Mutating an antibody Fv against a bacterial YchJ-like NTF2-like domain protein

Target: MTDAICPCRVLDTDKRDYADCCKPYLEEGKAPPTAEALMRSRYTAFVQGDIDYLENTLAPGTRDDFDKKAITHWAKQSEWLGLELLSTEEGREGDDSGYVEFIAHFSHEGERYAHRERSLFRKSDGRWFFQEEANRKSQPIVKGAQPGRNDPCPCGSGKKYKKCCGAAA

Starting Fv: VH: EVQLQQSGAELVKPGASVKLSCTASGFTSTFYFIHWVKQRPEQGLEWIGRIRPDSGLTRYDPKFQGKATITADTSSNSAYLQVSSLTSEDTAVYYCARWMLFVKVFDYWGQGTSVTVSS VL: DIQMTQTTSSLSASLGDRVTISCRASQDINLYLNWYQQKPDGTVKLLIYYTSFLHSGVPSRFSGSGSGTDYSLTISNLEQEDVATYFCQQYNSLPLTFGGGTKLEIK

In silico complex, binder last:
């Protein structure tokens, strides 16, 4: 594996080896220096079935969404076909937050799928964490700021927005 | 082969209850949501609710709270929809469908169960 | 709740035609939109997910597009097997909601 192209780079023009890409973060305890590096390491963790890494790189307070059994099943039952990086917005070494948009390609139960996501990452205590899937910039409305998925719901229920007024599929 | 097999058609009287079944084959329903969808003639499709079979955790459209009850039995790989206090508005075809947790689609649907409420 | 509107409830076209079925959401659904085909016998199948991704095994004459509140399904080179009712479905938020359907028939 250390001499092989990193799983997160198979579709890239920069076909960096695993040892020079994700291995420091997955096996050597080094912090990813950017939101992109964290996102790539999380993709490679899915490919390798490193479920602990996926859980430990979630932002504090967001881990109630982590269904370890379902994620483990999905990661092991899927054939991972590659990662396409579409864009980044902030998320550099000096930033405190950033967005990464990507497509992950996989096969599950013999059917091919593409998963497109724009993900928000935030830095806490010098380390990057996955915060949440962010809405697209195509939102048309200038209402007051919408709560984040993991913010307290504005209705006063005491639940997170995602589990109350903002519940989604 | 992934399949959802639904129970047969029902002819029932107003005020009664009916319990419909949806049995999965070709996959373990534990790692997916099973949803129920109502289709009345000329009214399109209405989402009733869903269940996660391994936990029993349910979620309903508020319009169906108290009207519909969704349950599951992991030993038979089945989900159930009970519709109570039947009226003519409950005459419909009821579908179960599998919701993929990761891509978020109804990738497999049952054949539908026709329920006719007749006085 | 997010209302999904398919203003054309019935559409008649000839074999080989290109048809477009529209779907409008009452608010931005951020590309979280799927398309389903319901055959006359009641069988329902997934066609397109996330606005534009073609499900495995679906003919390439089907395509989806849109953004914000306005979405569409296009069928090029219409074939007899495409006689069906087509539903859009949003998954931006619960409850999940469907368009009213567009019934496609061949002249």
């Amino acid at each position: 594996m250390t001499d092989a192209i990193c799983p997160c780079r198979v579709l890239d023009t920069d076909k960096r080896d695993y040892a020079d890409c994700c291995k420091p973060y997955l096996e050597e305890g080094k912090a990813p220096p950017t939101a992109e590096a964290l996102m790539r390491s999380r993709y490679t963790a899915f490919v390798q079935g490193d479920i602990d890494y996926l859980e430990n790189t979630l932002a504090p307070g967001t881990r109630d969404d982590f269904d370890k059994k379902a994620i483990t099943h999905w990661a092991k039952q899927s054939e991972w076909l590659g990662l396409e990086l579409l864009s980044t917005e902030e998320g550099r070494e000096g930033d405190d937050s950033g967005y990464v948009e990507f497509i992950a390609h996989f096969s599950h139960e013999g059917e091919r799928y593409a998963h497109r996501e724009r993900s928000l990452f935030r830095k806490s205590d010098g380390r990057w964490f996955f915060q949440e899937e962010a809405n697209r910039k195509s939102q048309p409305i200038v209402k007051g700021a919408q709560p984040g998925r993991n913010d307290p719901c504005p209705c006063g229920s005491g639940k997170k927005y995602k589990k109350c007024c903002g519940a989604a599929a | 082969e992934v399949q959802l097999q639904q129970s047969g058609a029902e002819l029932v009287k107003p005020g009664a209850s009916v319990k419909l079944s949806c049995t999965a084959s070709g996959f373990t329903s534990t790692f997916y949501f099973i949803h129920w969808v109502k289709q009345r003639p000329e009214q399109g499709l209405e989402w009733i609710g869903r269940i996660r079979p391994d936990s029993g955790l349910t979620r309903y459209d508020p319009k169906f709270q108290g009207k519909a009850t969704i349950t599951a039995d992991t030993s038979s790989n089945s989900a159930y929809l009970q519709v109570s206090s039947l009226t003519s508005e409950d005459t419909a075809v009821y579908y179960c469908a599998r919701w993929m947790l990761f891509v978020k689609v109804f990738d497999y649907w049952g054949q539908g169960t026709s329920v006719t409420v007749s006085s | 709740d997010i209302q999904m509107t398919q203003t054309t409830s019935s559409l008649s076209a000839s074999l080989g035609d290109r048809v477009t079925i529209s779907c409008r959401a009452s608010q931005d659904i951020n590309l979280y939109l799927n398309w389903y085909q319901q055959k006359p016998d009641g069988t329902v199948k997934l066609l397109i997910y996330y606005t534009s991704f073609l499900h495995s095994g679906v003919p390439s004459r089907f395509s989806g597009s849109g953004s914000g509140t306005d979405y569409s399904l296009t069928i090029s080179n219409l074939e007899q097997e495409d006689v069906a009712t087509y539903f859009c479905q949003q998954y931006n938020s619960l409850p999940l909601t469907f368009g009213g359907g567009t019934k496609l028939e061949i002249k």

The site on this YchJ-like middle NTF2-like domain-containing protein spans a helix (K69 to W74), strands carrying F106, H108, Y113 and R116, and loops around E109 and N135. Antibody residues are tagged HC or LC and numbered sequentially along each chain; untagged residues belong to the target. All structures and binding effects here come from computation, not experiment. Each variant is built on and compared with the incumbent, the best design so far.

The first variant is HC F102M with LC D28G/N30Y/Y49F. HC F102 rests on W74, LC D28 grazes S138 to P140, LC N30 meets N135, and LC Y49 lies on Y113 while hydrogen bonding to the A114 backbone. From what the model says, this likely diminishes binding greatly. No reliable pose emerges, so the cause is unclear, though phenylalanine cannot make that hydrogen bond.

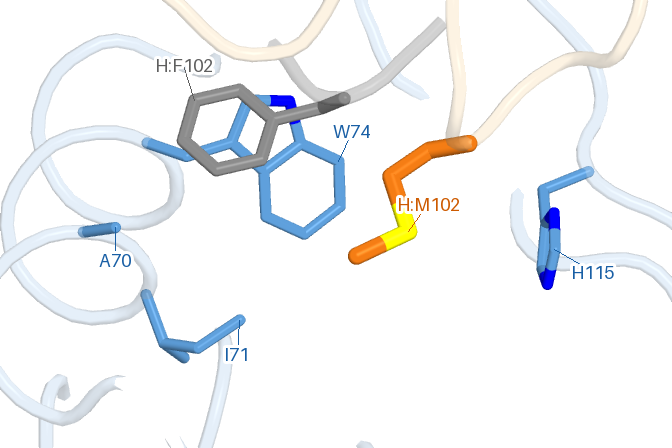
HC F102M near target A70, I71, W74 and H115, with the old side chain gray, the new one orange and the target blue. These views use one predicted model apiece and draw its polar contacts as dashes; some don't hold up in repeat predictions, and the text doesn't count them.

Next is HC F31D/R52L/M100L/K104M. Beforehand, HC F31 covers K69, A70 and H73, HC R52 pairs with D67, HC M100 touches H108 and Y113, and HC K104 brushes A169. The set appears to impair predicted binding. The pose shifts, the aspartate reaches only H73, HC L100 trades H108 for W74, and the D67 salt bridge disappears. Lost helix coverage and charge pairing could both contribute.

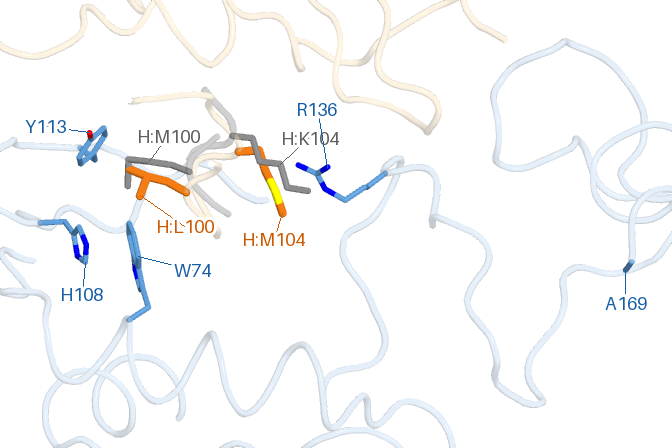
HC M100L/K104M with target W74, H108, Y113, R136 and A169.

HC F31Y with LC H55Q alters the ring on the helix and a histidine lying against Y113. The modelled association seems to hold, and the starting design stays. The tyrosine still covers K69 and H73, which may explain the tolerance, while the glutamine only skims Y113.

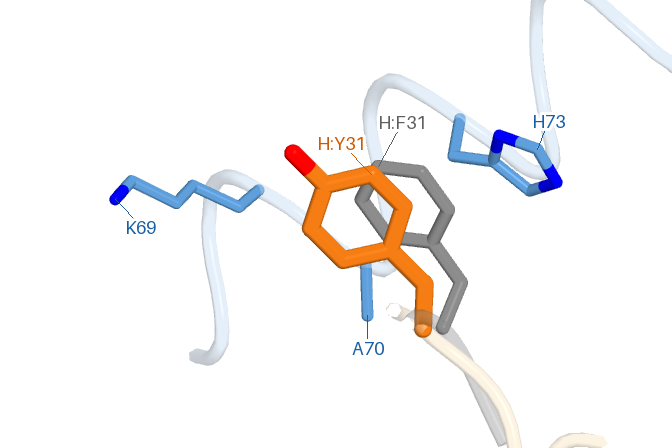
HC F31Y beside target K69, A70 and H73.

HC F31Y/K104R combines the same ring swap with a change to the lysine that brushes A169. The predicted hold on the target is tighter, and both mutations enter the incumbent. HC R104 forms a salt bridge with E133, plausibly through arginine's longer reach and broad charged tip. That looks like the source of the gain, although neither mutation is tested alone.

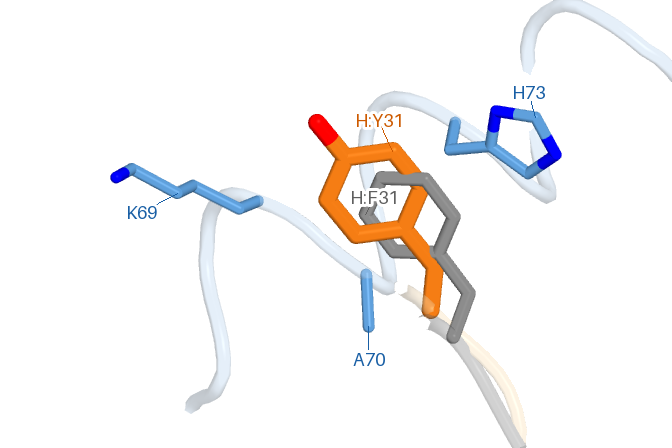
HC F31Y against target K69, A70 and H73.

HC R104M with LC L31A changes the E133 partner and a leucine resting on R136. According to the model, this likely diminishes binding sharply. Neither replacement keeps a stable contact, and LC L94 lets go of the target's tail. Presumably methionine lacks the charge and alanine the reach.

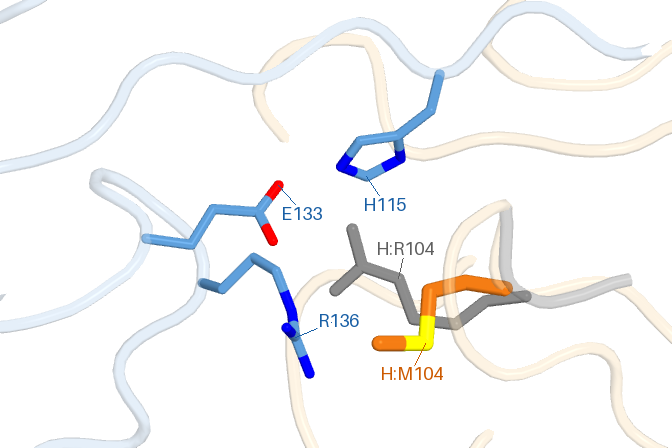
HC R104M with target H115, E133 and R136.

Then comes HC Y31N/Y108A with LC F53L/N92W. HC Y31 covers K69 and H73, and LC F53 covers A114 and R116; HC Y108 is only loosely near E109 and E111, as LC N92 is near N135 and A168. Predicted binding appears badly impaired. HC N31 retains just H73, LC L53 just A114, and the tryptophan adds little. Removing three aromatic rings may cost more than new polar contacts elsewhere repay.

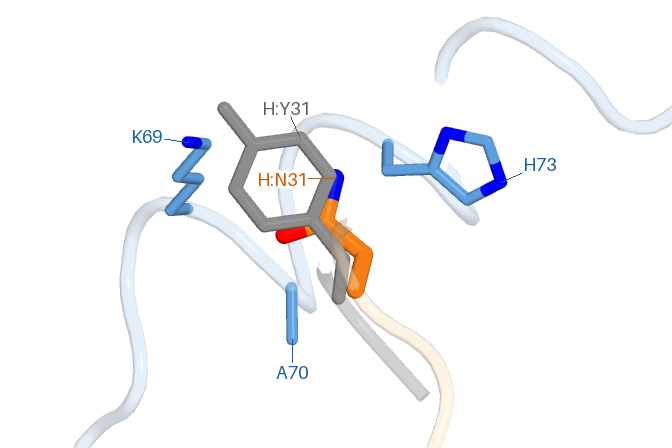
HC Y31N beside target K69, A70 and H73.

HC R50L/R98K replaces one arginine grazing A169 and another paired with E109. The computed association seems to deteriorate. Lysine keeps the salt bridge, but the pose moves and HC Y32 loses its hydrogen bonds to H108 and E109. Charge alone may not preserve this network, though HC R50L could also be responsible.

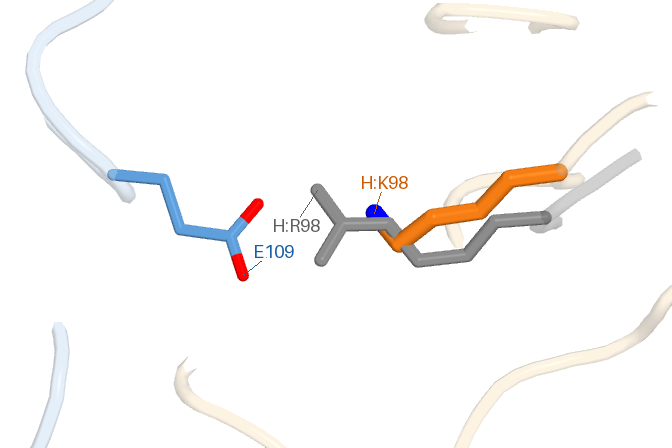
HC R98K and target E109.

HC R98Y/L101Y with LC S56G/L94V changes, respectively, the contacts with E109, W74, E111 and the tail from A167 to A169. The predicted hold is far looser. Without a trustworthy pose there are no new contacts to read, but losing partners for both glutamates is a plausible cost.

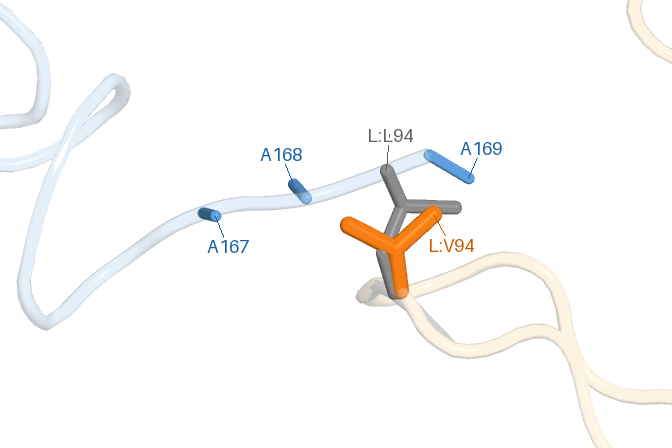
LC L94V near target A167, A168 and A169, with the variant overlaid on the incumbent's pose.

In HC R52L/M100L/V103P/R104M, the outgoing arginines pair with D67 and E133, while the methionine and valine share F106 and Y113 and touch H108 and H115, respectively. The model says this likely diminishes binding. Both salt bridges go, neither HC L100 nor HC P103 reaches F106, and HC F102 loses its backbone hydrogen bond to H115. Nonpolar side chains seem poor substitutes opposite these acids.

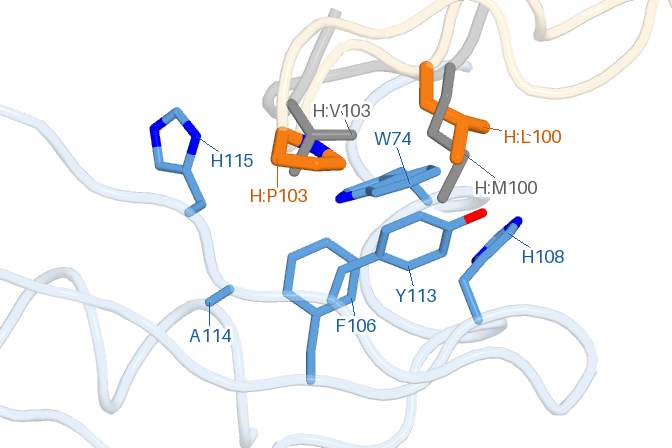
HC V103P/M100L among target W74, F106, H108, Y113, A114 and H115.

Next is HC Y32R/R98T/Y108F with LC Y50S. HC Y32 hydrogen bonds to H108 and E109, HC R98 pairs with E109, HC Y108 skims E109 and E111, and LC Y50 leans on R116. This appears to impair modelled binding. HC R32 takes over the salt bridge and HC F108 meets E111, but the H108 bond is gone and the serine hardly reaches R116. Relocating the charge apparently cannot offset those losses.

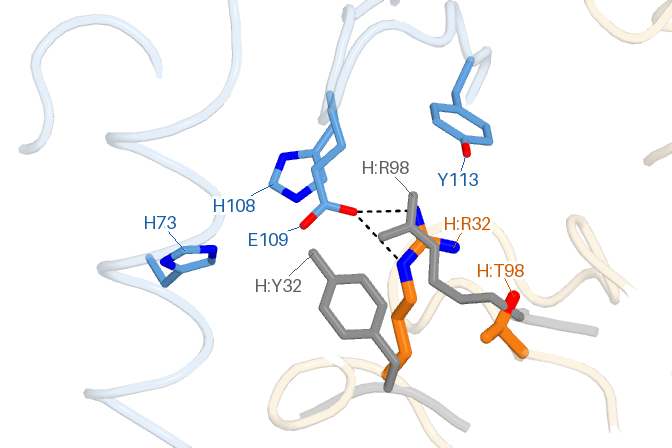
HC Y32R/R98T with target H73, H108, E109 and Y113.

Now take HC M100F/L101E/F102L with LC L31Y. HC M100 touches F106, H108 and Y113, HC L101 touches W74, HC F102 lies among F46, I71, W74 and H115, and LC L31 rests on R136. The predicted association seems to improve, and all four are carried forward. HC F100 adds W74 to the methionine's contacts, and HC L102 sits against W74, W80 and F106, keeping the H115 backbone bond. HC E101 stays on W74 and LC Y31 on R136. A better fit to the aromatic cluster is a reasonable explanation, but no single mutation can be credited.

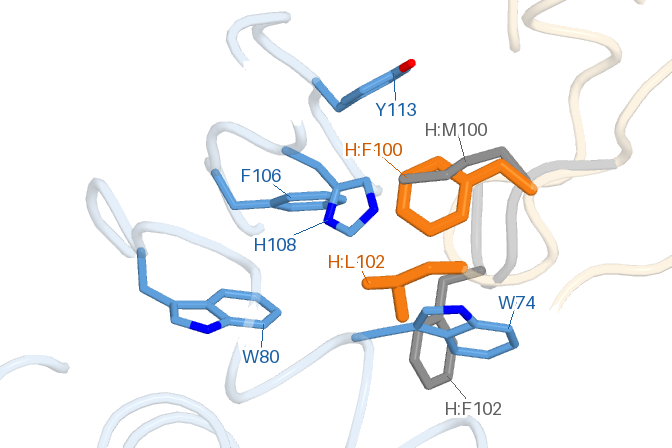
HC F102L/M100F among target W74, W80, F106, H108 and Y113, with the earlier binder overlaid on the variant's pose.

HC Y32K/Y108T with LC Y31V/Y49F replaces four tyrosines. HC Y32 lies on H73 and W74 and bonds to H108 and E109, HC Y108 skims E109 and E111, LC Y31 covers R136, and LC Y49 engages Y113 and the A114 backbone. The computed hold is much looser. Lysine keeps polar links to H108 and E109 but leaves the helix, threonine and valine make no lasting contact, and phenylalanine loses the A114 hydrogen bond. Both rings and hydroxyls probably matter.

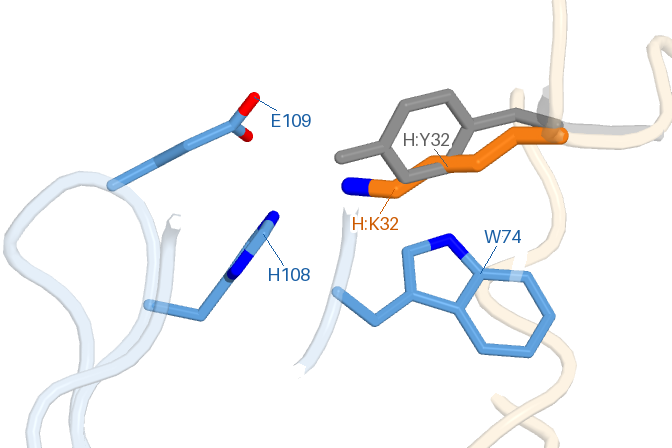
HC Y32K with target W74, H108 and E109, the earlier binder overlaid on the variant's pose.

HC E101D with LC F53L shortens the residue on W74 and removes the ring over I103, A114 and R116. Going by the model, this likely has no real effect on binding, so the incumbent stays. Aspartate still meets W74, while leucine keeps only A114. The ring seems dispensable here, suggesting LC F53L was not the main problem in its earlier variant.

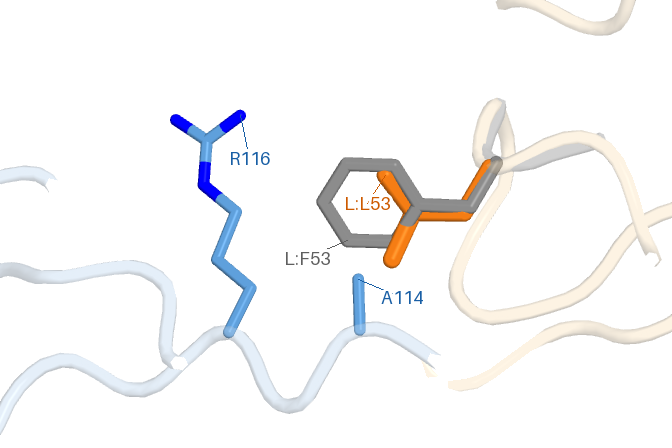
LC F53L near target A114 and R116, the earlier binder overlaid on the variant's pose.

HC V105N with LC Y31H changes a valine with no regular target contact and the ring on R136. Predicted binding appears unaffected, and neither is kept. The pose shifts and the asparagine stays clear of the target, but histidine both lies against R136 and hydrogen bonds to it. Another flat, polar ring apparently serves.

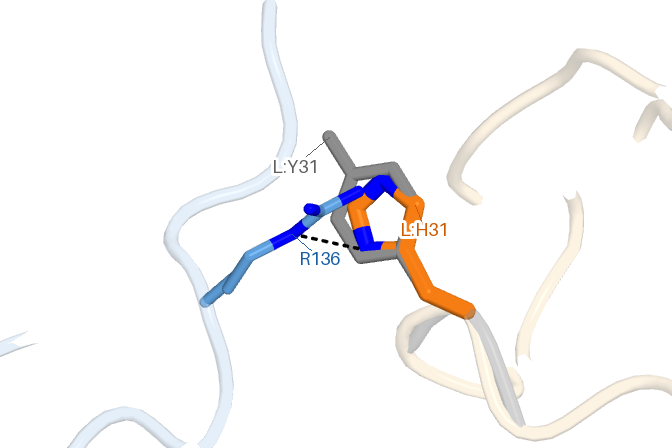
LC Y31H beside target R136, the earlier binder overlaid on the variant's pose.

LC N30T/Y49I swaps the residues hydrogen bonding to N135 and the A114 backbone. The modelled association seems to deteriorate. Threonine still touches N135 and isoleucine Y113, but both hydrogen bonds vanish, as does the one from HC L102 to H115. Simple contact probably cannot replace those directional bonds.

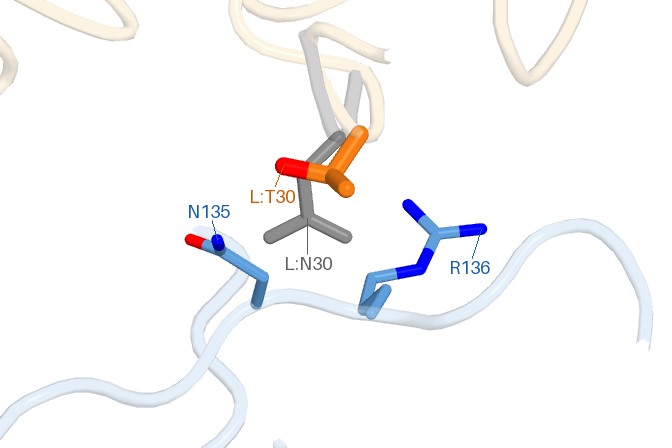
LC N30T near target N135 and R136, the earlier binder overlaid on the variant's pose.

HC R98L with LC Y31H changes the E109 partner and the ring on R136. The predicted hold is far looser, with no dependable pose. Since LC Y31H was tolerated earlier, suspicion falls on HC R98L, which cannot pair with a glutamate.

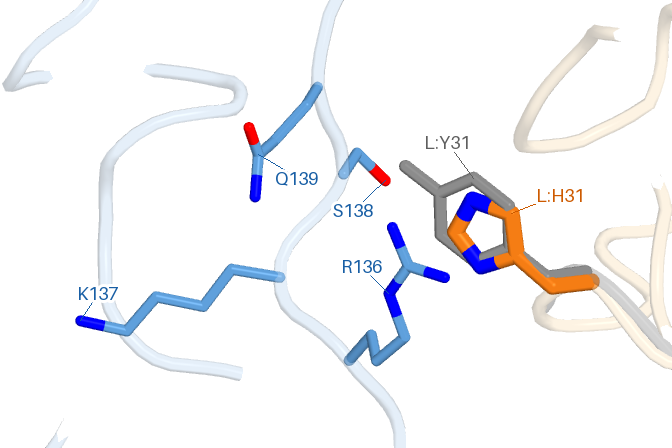
LC Y31H near target R136, K137, S138 and Q139, with the variant overlaid on the incumbent's pose.

The best design overall carries HC F31Y/M100F/L101E/F102L/K104R and LC L31Y. It has a confidently modelled interface and is predicted to bind far better than the start.

Final Fv: VH: EVQLQQSGAELVKPGASVKLSCTASGFTSTYYFIHWVKQRPEQGLEWIGRIRPDSGLTRYDPKFQGKATITADTSSNSAYLQVSSLTSEDTAVYYCARWFELVRVFDYWGQGTSVTVSS VL: DIQMTQTTSSLSASLGDRVTISCRASQDINYYLNWYQQKPDGTVKLLIYYTSFLHSGVPSRFSGSGSGTDYSLTISNLEQEDVATYFCQQYNSLPLTFGGGTKLEIK

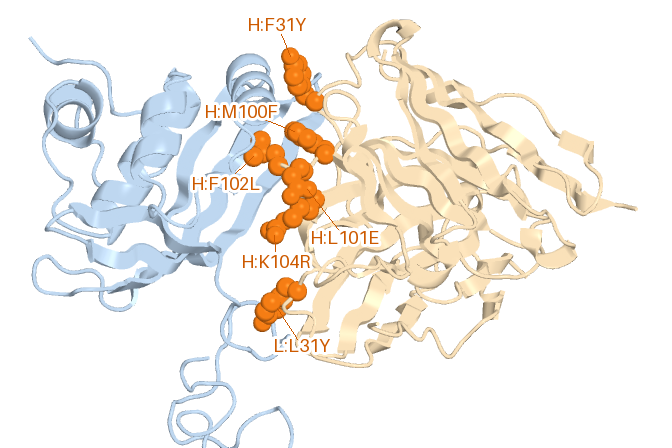
The final complex, with the target pale blue, the binder pale orange and side chains that differ from the start as orange spheres.

For this target, the predictions favor a hydrophobic center, with HC F100, L102 and V103 against the cluster of W74, W80, F106 and Y113. Around it they favor arginines at HC 52, 98 and 104, facing D67, E109 and E133. They also favor rings at HC 31 on the helix and LC 31 on R136, tyrosines at HC 32 and LC 49 that both pack and hydrogen bond, and asparagine at LC 30 for N135. HC 101, HC 105, LC 53 and LC 55 look more forgiving. With the caveat that mutations always came in groups, the things to avoid are neutralizing those arginines, replacing either position 31 with a small side chain, and giving up the LC Y49 hydroxyl.